# Mutations in a minibinder directed at a Corynebacterium histidine kinase

The target was a histidine kinase from Corynebacterium, possibly a single domain of it: MQVPEESDTPPLSVQRVRRVLSARQIEYLTAESGDTGVEFDEVTCWISVGADVLTIRADWPGTLPIERLEDVRTLLRRWHAEHYWPTASFGVRDDGSVTVSAQCAYDFESGAADRQIDSAAAMSCAKINELFREVSGL

The starting design was a 93-residue minibinder: GESLEDYSEDLEEIAEDIIERYKDAGISPISLGYYIAFRYLKKKYPKITQDVLKELSNKRSEIAKNAGNKSPKELAKEFLEAVMNSEAFLAFQ

Backbone model:
């Protein structure tokens, strides 16, 4: 039960995340896990809440052949040297396909205002999209 | 084809570098072996053709079936032997 009049930064919750999105007229998806998904381009950013942490994560929708492995590694190392969020990682499937994923995390132990939730989600999706455009350019 | 003993120094350097660079990435031995072989071929033969590189890719399934507990370096040697004895590689020479 969250009431803005009781606190300037009420506790983070899934319901508050969804209300912030709805106030922006953003349609969202719900996963079986309870996570909330927001689509942009070909990417779904999945938003989760746990232990007062807001987490936004996405998987790059493409793959690259293993021959490009060093190119991916070099890109992600440069990205981390220049940007705080998202944190990105690569994986290699059994068939040798290279994958990329990205994540942002915000600790709201002292709660969050609606504008902080909105800003974290919007900025995270924008930065993830920026990273994935660079990955797609390889 | 050429003897793998002739490639020993360059292959060892490439294998050590790749294994160390990706040791925590969860990459299977067959994929690392493939990649080591790929990097070796590109370094040794800068003008290597796509036909030869396709042979490398075509050998993956067979070598994977017989991989057992072989190391990435051992698998890389198998990839190189198979490719360097192929018609595509002999024609490339």
């Amino acid at each position: 039960m969250q009431v803005p009049e009781e606190s300037d930064t009420p506790p983070l919750s899934v319901q508050r995340v969804r209300r912030v999105l709805s106030a922006r007229q953003i349609e969202y998806l719900t996963a079986e896990s309870g996570d909330t998904g927001v689509e942009f381009d070909e990417v779904t950013c999945w938003i989760s809440v746990g232990a007062d942490v807001l987490t936004i994560r996405a998987d790059w929708p493409g793959t690259l052949p293993i021959e490009r492995l060093e190119d991916v590694r070099t890109l992600l190392r440069r990205w981390h040297a220049e940007h705080y969020w998202p944190t990105a990682s690569f994986g290699v499937r059994d068939d040798g396909s290279v994958t990329v994923s990205a994540q942002c995390a915000y600790d709201f132990e002292s709660g969050a205002a609606d504008r902080q939730i909105d800003s974290a989600a919007a900025m995270s999706c924008a930065k993830i999209n920026e990273l994935f455009r660079e990955v797609s350019g390889l | 084809g050429e003897s793998l003993e002739d490639y020993s120094e360059d292959l060892e350097e490439i294998a050590e570098d790749i294994i160390e660079r990706y040791k925590d990435a969860g990459i299977s031995p067959i994929s690392l072996g493939y990649y080591i072989a790929f990097r070796y071929l590109k370094k040794k033969y800068p003008k290597i053709t796509q036909d030869v590189l396709k042979e490398l890719s075509n050998k993956r399934s067979e070598i994977a079936k017989n991989a057992g507990n072989k190391s990435p370096k051992e698998l890389a040697k198998e990839f190189l032997e198979a490719v360097m004895n192929s018609e595509a590689f002999l024609a490339f020479q």

All structures were computed, and every gain, loss or preservation of binding was predicted rather than measured.

## Aromatic residues of binder helices 1 and 2

The first variant was p.Tyr34Phe + p.Phe38Gln, in binder helix 2. Tyr34 had rested against target Ile66 and Glu67 and hydrogen-bonded to Glu67, which Phe38 also touched. The variant was predicted to bind much more weakly than the starting design and yielded no reliable complex. Loss of either the hydroxyl at 34 or the ring at 38 could have been responsible.

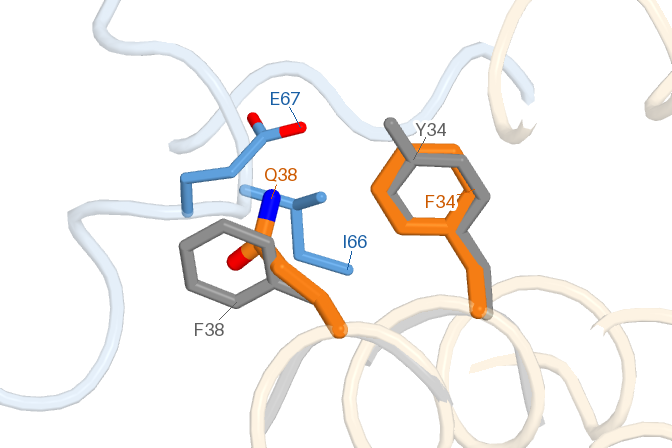
The p.Tyr34Phe + p.Phe38Gln variant overlaid on the earlier pose near target Ile66 and Glu67, with old side chains gray, new ones orange and target residues blue. The close-ups each come from a single predicted structure, whose polar contacts are dashed; the text goes by what most predictions agree on, which may be fewer bonds.

In binder helix 1, p.Tyr22Arg replaced a residue that lay against target Leu69, Arg73 and Phe90 and hydrogen-bonded to target Glu70. It was predicted to be severely damaging, and the binder could not be placed with confidence. Arginine probably suited this partly hydrophobic patch poorly, lacking a ring and bringing positive charge near target Arg73.

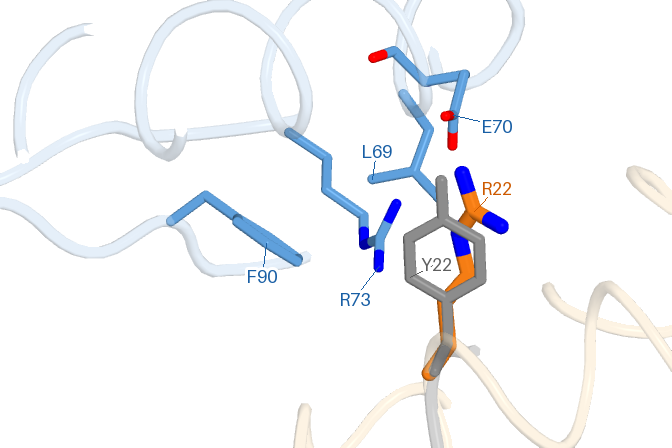
The p.Tyr22Arg variant overlaid on the earlier pose, with target Leu69, Glu70, Arg73 and Phe90.

The mutation p.Tyr35Arg altered a helix 2 residue that contacted target Ile66, Glu67 and Leu69 and hydrogen-bonded to the backbone of target Glu70. Much weaker binding was predicted, with no dependable pose. Despite the nearby glutamates, a flexible, charged chain was presumably a poor substitute for a ring against isoleucine and leucine.

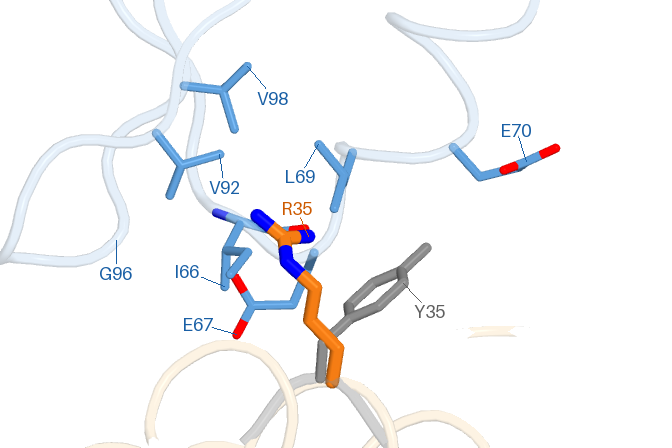
The p.Tyr35Arg variant overlaid on the earlier pose, with target residues including Ile66, Glu67, Leu69 and Glu70.

With p.Tyr34Arg + p.Arg60Tyr, the tyrosine beside target Ile66 and Glu67 changed together with a helix 3 arginine that hydrogen-bonded to the backbone of target Asp94. The pair was predicted to be highly damaging and gave no credible complex. Either mutation might have removed an anchor, and the starting design remained the current lead.

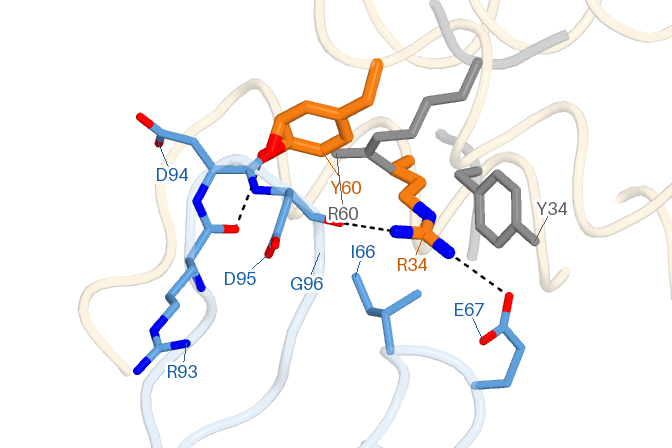
The p.Tyr34Arg + p.Arg60Tyr mutations, with target Ile66, Glu67 and Arg93 to Gly96.

## Binder positions 31 and 38 and the surrounding helices

Ser31 of binder helix 2, the site of p.Ser31His, had only grazed target Ile66, Val92, Arg93, Asp94 and Gly96. This variant was predicted to bind more tightly and became the current lead. His31 settled against target Ile66, Val92, Asp95 and Gly96 and hydrogen-bonded to the backbone of Asp94 and Gly96, although binder Arg60 lost its own bond to Asp94. The larger polar side chain apparently bridged a gap that serine had left open.

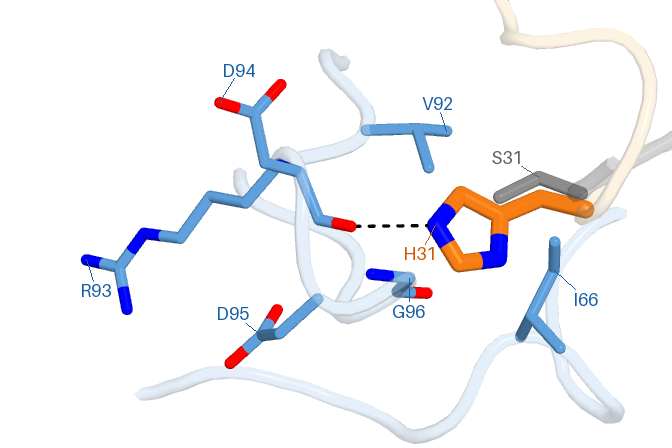
The p.Ser31His mutation, with target Ile66 and Val92 to Gly96.

Next, p.His31Asn + p.Phe38Tyr replaced that histidine, with its backbone bonds, and the phenylalanine touching target Glu67. The combination was predicted to be advantageous and was carried forward as the current lead. Asn31 contacted target Ile66 and Val92 and hydrogen-bonded to the backbone of Arg93 and Asp94, while Tyr38 stayed against target Glu67. Binder Arg60 regained its bond to target Asp94 and also touched Asp95. The compact amide may have left room for Arg60, but neither mutation could be credited alone.

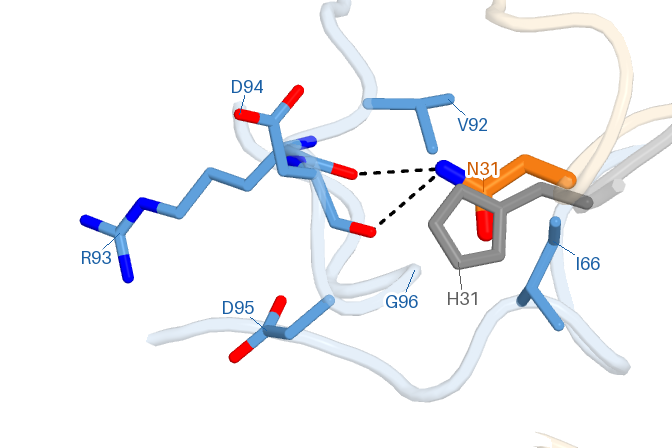
The p.His31Asn mutation, with target Ile66 and Val92 to Gly96.

The variant p.Arg21Ser + p.Tyr38Arg changed the tyrosine against target Glu67 and a helix 1 arginine that formed a salt bridge with target Glu70 while lying against the like-charged Arg73. It was predicted to bind far more weakly than the current lead. The backbone of Ser21 hydrogen-bonded to target Arg73, and Arg38 both touched target Glu67 and formed a salt bridge with it. These gains apparently failed to offset losing the Glu70 salt bridge, the ring at 38, or both.

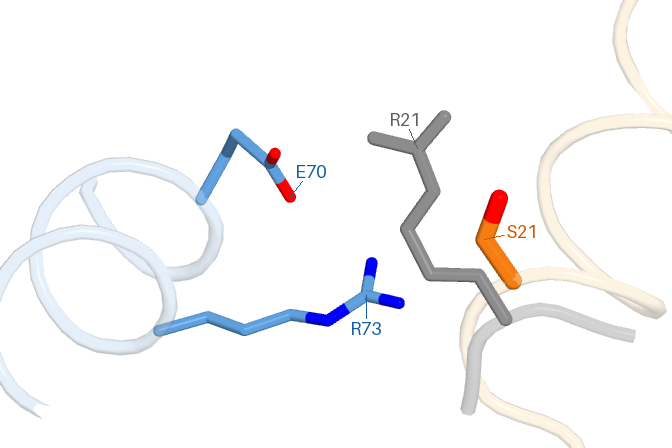
The p.Arg21Ser mutation, with target Glu70 and Arg73.

Neither residue replaced in p.Glu12Leu + p.Lys59Leu, in binder helices 1 and 3, had consistently touched the target. The mutations were predicted to be tolerated, leaving binding about the same, and were not retained. The leucines likewise made no lasting contact, which probably explained the neutral result. Binder Arg60 exchanged its packing on target Asp95 for a hydrogen bond to that residue's backbone.

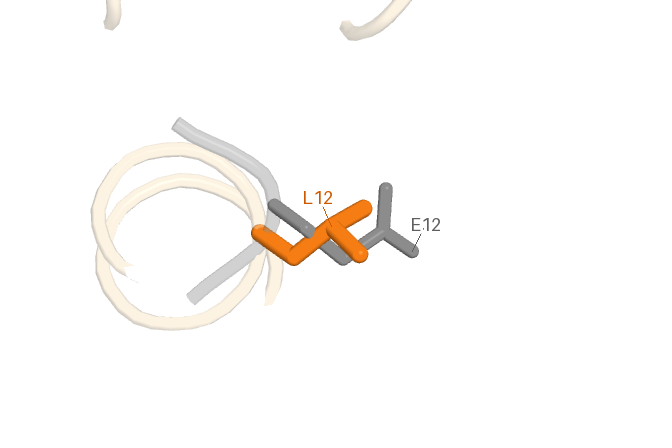
The p.Glu12Leu mutation, with no target residue near enough to be drawn.

## The binder's loop and the residues flanking it

In p.Tyr22Ser + p.Tyr35Phe, both mutations replaced tyrosines that lay against target Leu69 and hydrogen-bonded to target Glu70. The prediction was for much weaker binding, and no trustworthy pose emerged. Serine gave up most of the packing surface at 22, and phenylalanine lacked the hydroxyl at 35. Their separate costs could not be resolved.

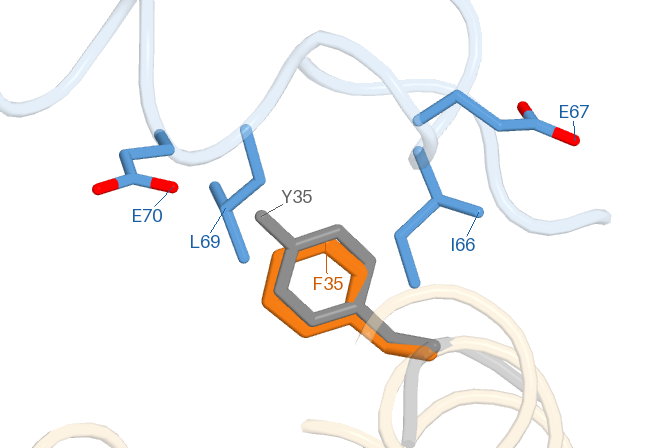
The p.Tyr35Phe mutation, with target Ile66, Glu67, Leu69 and Glu70.

The pair p.Ile27Phe + p.Tyr38Asn altered the binder loop residue resting on target Val92 and the ring beside target Glu67. It was predicted to be severely damaging, with the binder's position left uncertain. Phenylalanine may have crowded the target strand, or asparagine may have been too small to replace the ring.

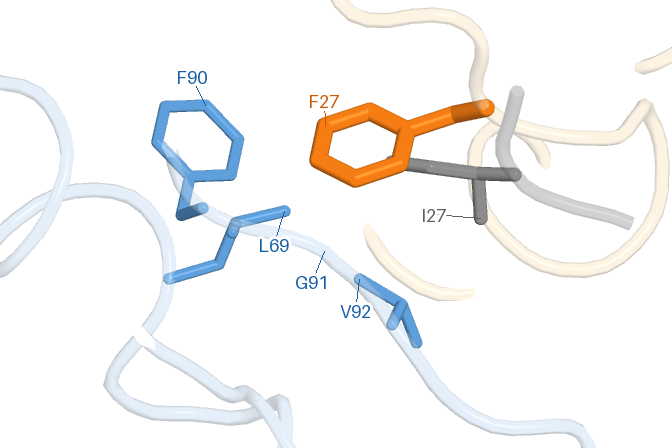
The p.Ile27Phe mutation, with target Leu69, Phe90, Gly91 and Val92.

For p.Tyr34Met + p.Arg60Pro, the original contacts were with target Ile66 and Glu67 and with target Asp94 and Asp95, respectively. Binding was predicted to be far weaker, and no reliable complex formed. Methionine could not reproduce the tyrosine's hydrogen bond, while proline lacked arginine's reach and might have distorted binder helix 3.

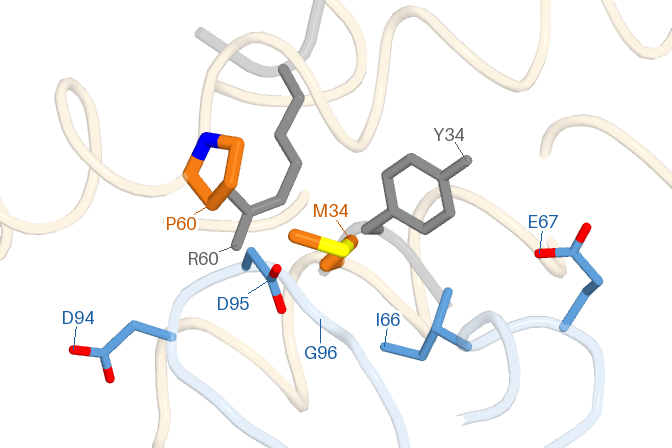
The p.Tyr34Met + p.Arg60Pro mutations, with target Ile66, Glu67 and Asp94 to Gly96.

The variant p.Asn31Arg + p.Arg60Thr replaced both binder residues that hydrogen-bonded to the backbone of target Asp94. It was predicted to be highly damaging and lacked a convincing pose. Arginine was perhaps too long for the space beside target Ile66 and Val92, or threonine too short to reach the target loop.

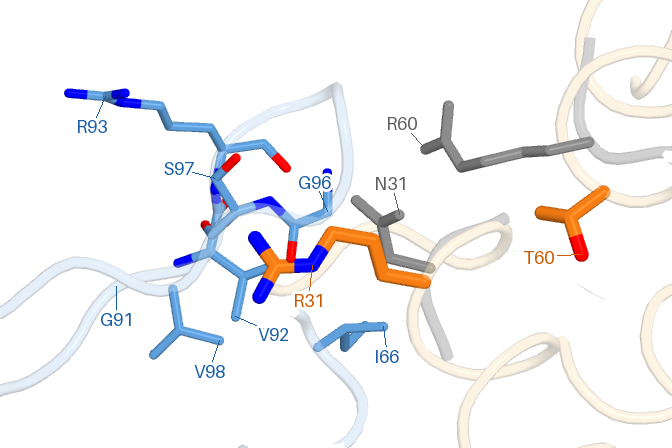
The p.Asn31Arg + p.Arg60Thr variant overlaid on the earlier pose, with target residues including Ile66, Val92, Arg93 and Gly96.

In p.Tyr22Met + p.Ile27Val, the tyrosine bonded to target Glu70 changed along with the isoleucine on target Val92. This variant was predicted to bind more weakly. Met22 still lay against target Leu69, Arg73 and Phe90, and Val27 against target Val92, but the hydrogen bond to Glu70 was gone. Binder Asn31 also lost its bond to target Asp94, and binder Tyr34 its packing on target Glu67, although the backbone of binder Arg21 gained a bond to target Arg73. The retained hydrophobic contacts probably limited the damage.

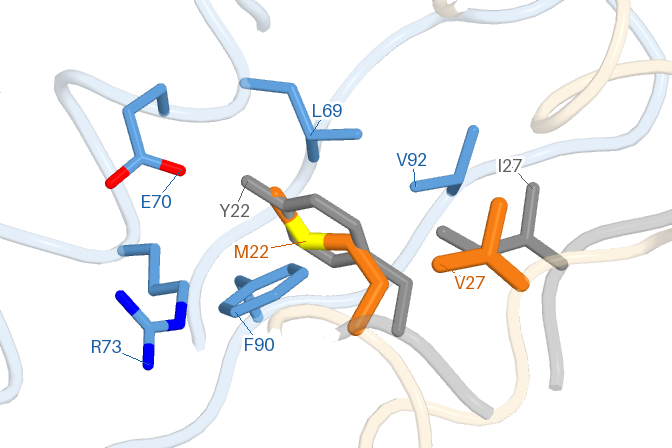
The p.Tyr22Met + p.Ile27Val mutations, with target Leu69, Glu70, Arg73, Phe90 and Val92.

The combination p.Asn31His + p.Arg60His again altered the binder's hydrogen-bonding partners for target Asp94. Much weaker binding was predicted. His31 contacted target Ile66, Asp94, Asp95 and Gly96 and bonded to the backbone of Asp94 and Gly96, whereas His60 made no stable contact. Because His31 had earlier been advantageous, the loss of Arg60 was a plausible cause, though the contacts did not fully explain so large a decline.

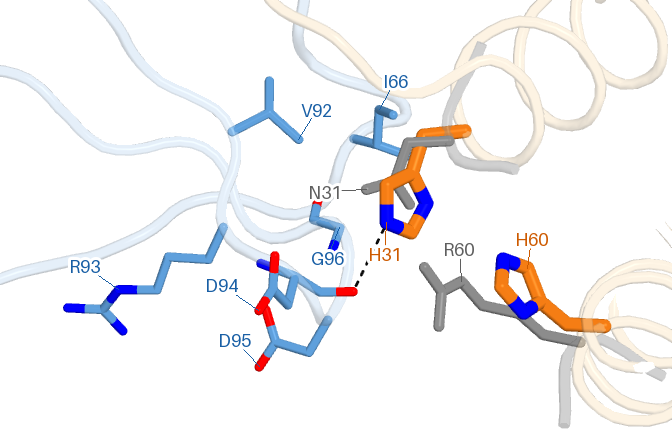
The p.Asn31His + p.Arg60His mutations, with target Ile66 and Val92 to Gly96.

With p.Tyr22Trp + p.Tyr38Lys, the rings facing target Phe90 and Glu67, respectively, were replaced. These mutations were predicted to be severely damaging, and no pose was well supported. Tryptophan may have been too bulky at 22, or lysine, like arginine before it, may have been unable to stand in for the ring at 38.

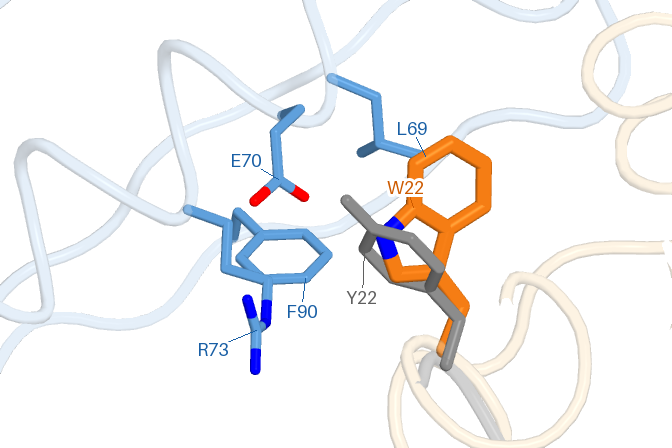
The p.Tyr22Trp variant overlaid on the earlier pose, with target Leu69, Glu70, Arg73 and Phe90.

The variant p.Ala25Val + p.Tyr34Ala changed a binder loop alanine touching target Phe90 and the tyrosine against target Ile66 and Glu67. It was predicted to bind far more weakly. Val25 still touched Phe90, but Ala34 no longer engaged the target, the binder shifted, and its Asn31 lost contact with target Ile66. Removing the tyrosine was the likelier cause, although valine's added bulk could have contributed.

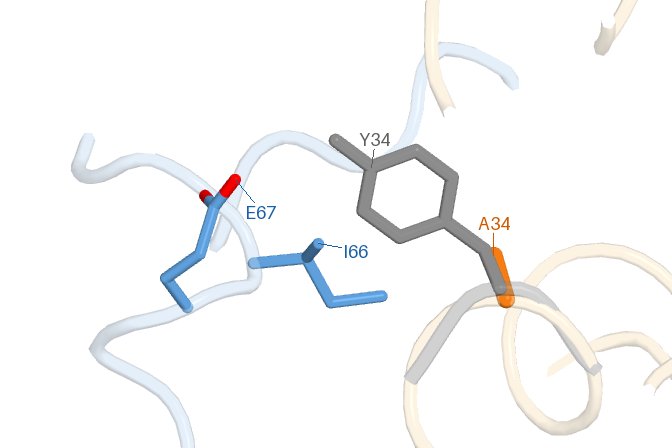
The p.Tyr34Ala mutation, with target Ile66 and Glu67.

## Binder helix 3 and the target loops

The mutations p.Ala25Pro + p.Arg60Ile replaced the alanine on target Phe90 and the arginine reaching target Asp94 and Asp95. Together they were predicted to be damaging. Pro25 preserved the contact with Phe90, but Ile60 had no persistent partner. A short hydrophobic side chain presumably could not serve this acidic loop, though an effect of proline was not excluded.

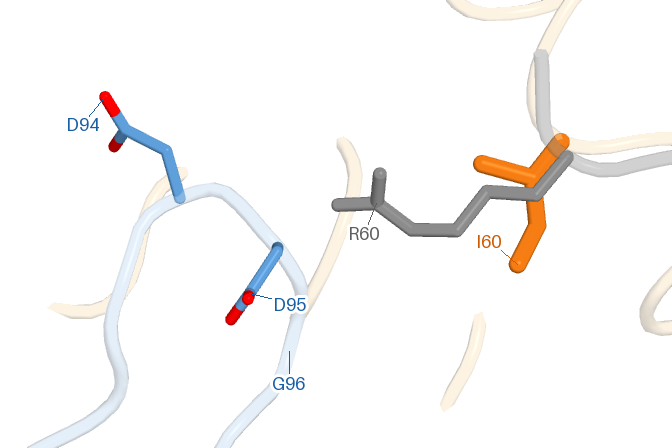
The p.Arg60Ile mutation, with target Asp94, Asp95 and Gly96.

In p.Ile30Phe + p.Ser57Arg, the original residues, in binder helices 2 and 3, had made no sustained contact with the target. The variant was predicted to bind more tightly and became the current lead. Arg57 formed a salt bridge with target Glu67, while Phe30 remained out of contact. Binder Arg60 traded its packing on target Asp95 for a bond to that residue's backbone. The salt bridge, added without sacrificing a ring, was the likeliest benefit, but an indirect contribution from Phe30 remained possible.

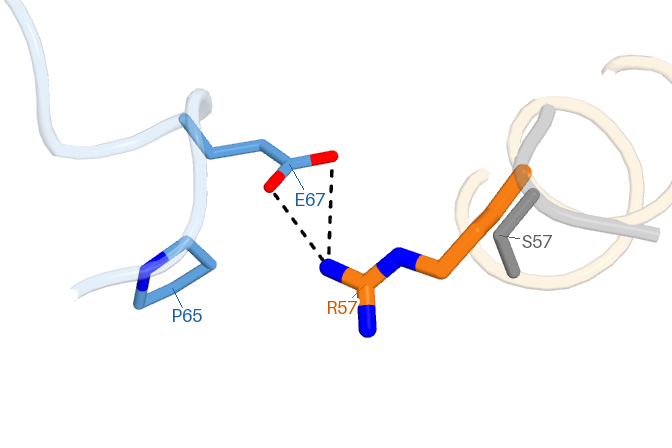
The p.Ser57Arg mutation, with target Pro65 and Glu67.

## The interface as a whole

The best design carried p.Ile30Phe + p.Ser31Asn + p.Phe38Tyr + p.Ser57Arg. It was predicted to bind much more tightly than the starting design, and its interface was modelled with confidence.

Its sequence was: GESLEDYSEDLEEIAEDIIERYKDAGISPFNLGYYIAYRYLKKKYPKITQDVLKELRNKRSEIAKNAGNKSPKELAKEFLEAVMNSEAFLAFQ

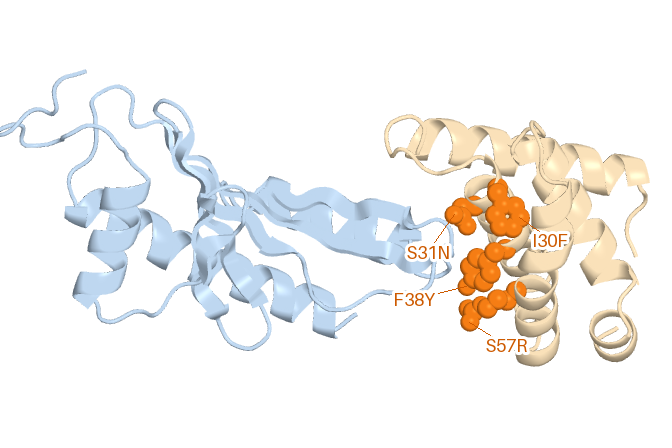
The final complex, with the target pale blue, the binder pale orange and side chains that differ from the starting design as orange spheres.

The predictions favored binder tyrosines at 22, 34 and 35, which combined packing around target Ile66, Leu69 and Phe90 with hydrogen bonds to target Glu67 and Glu70. They also favored an aromatic ring at binder position 38, and modest nonpolar residues, Ala25 and Ile27, against target Phe90 and Val92. At binder position 31, asparagine or histidine could reach the target backbone around Asp94, with asparagine appearing in the better design. Binder arginines at 21, 57 and 60 complemented target Glu70, Glu67 and the Asp94–Asp95 loop, respectively.

Many of these preferences rested on paired mutations, so individual contributions remained uncertain. With that limit, the predictions argued against exchanging interface rings for charged or small side chains, dropping the tyrosine hydroxyls, or replacing binder Arg60. They favored keeping the aromatic contacts intact and adding polar ones from positions that had scarcely reached the target.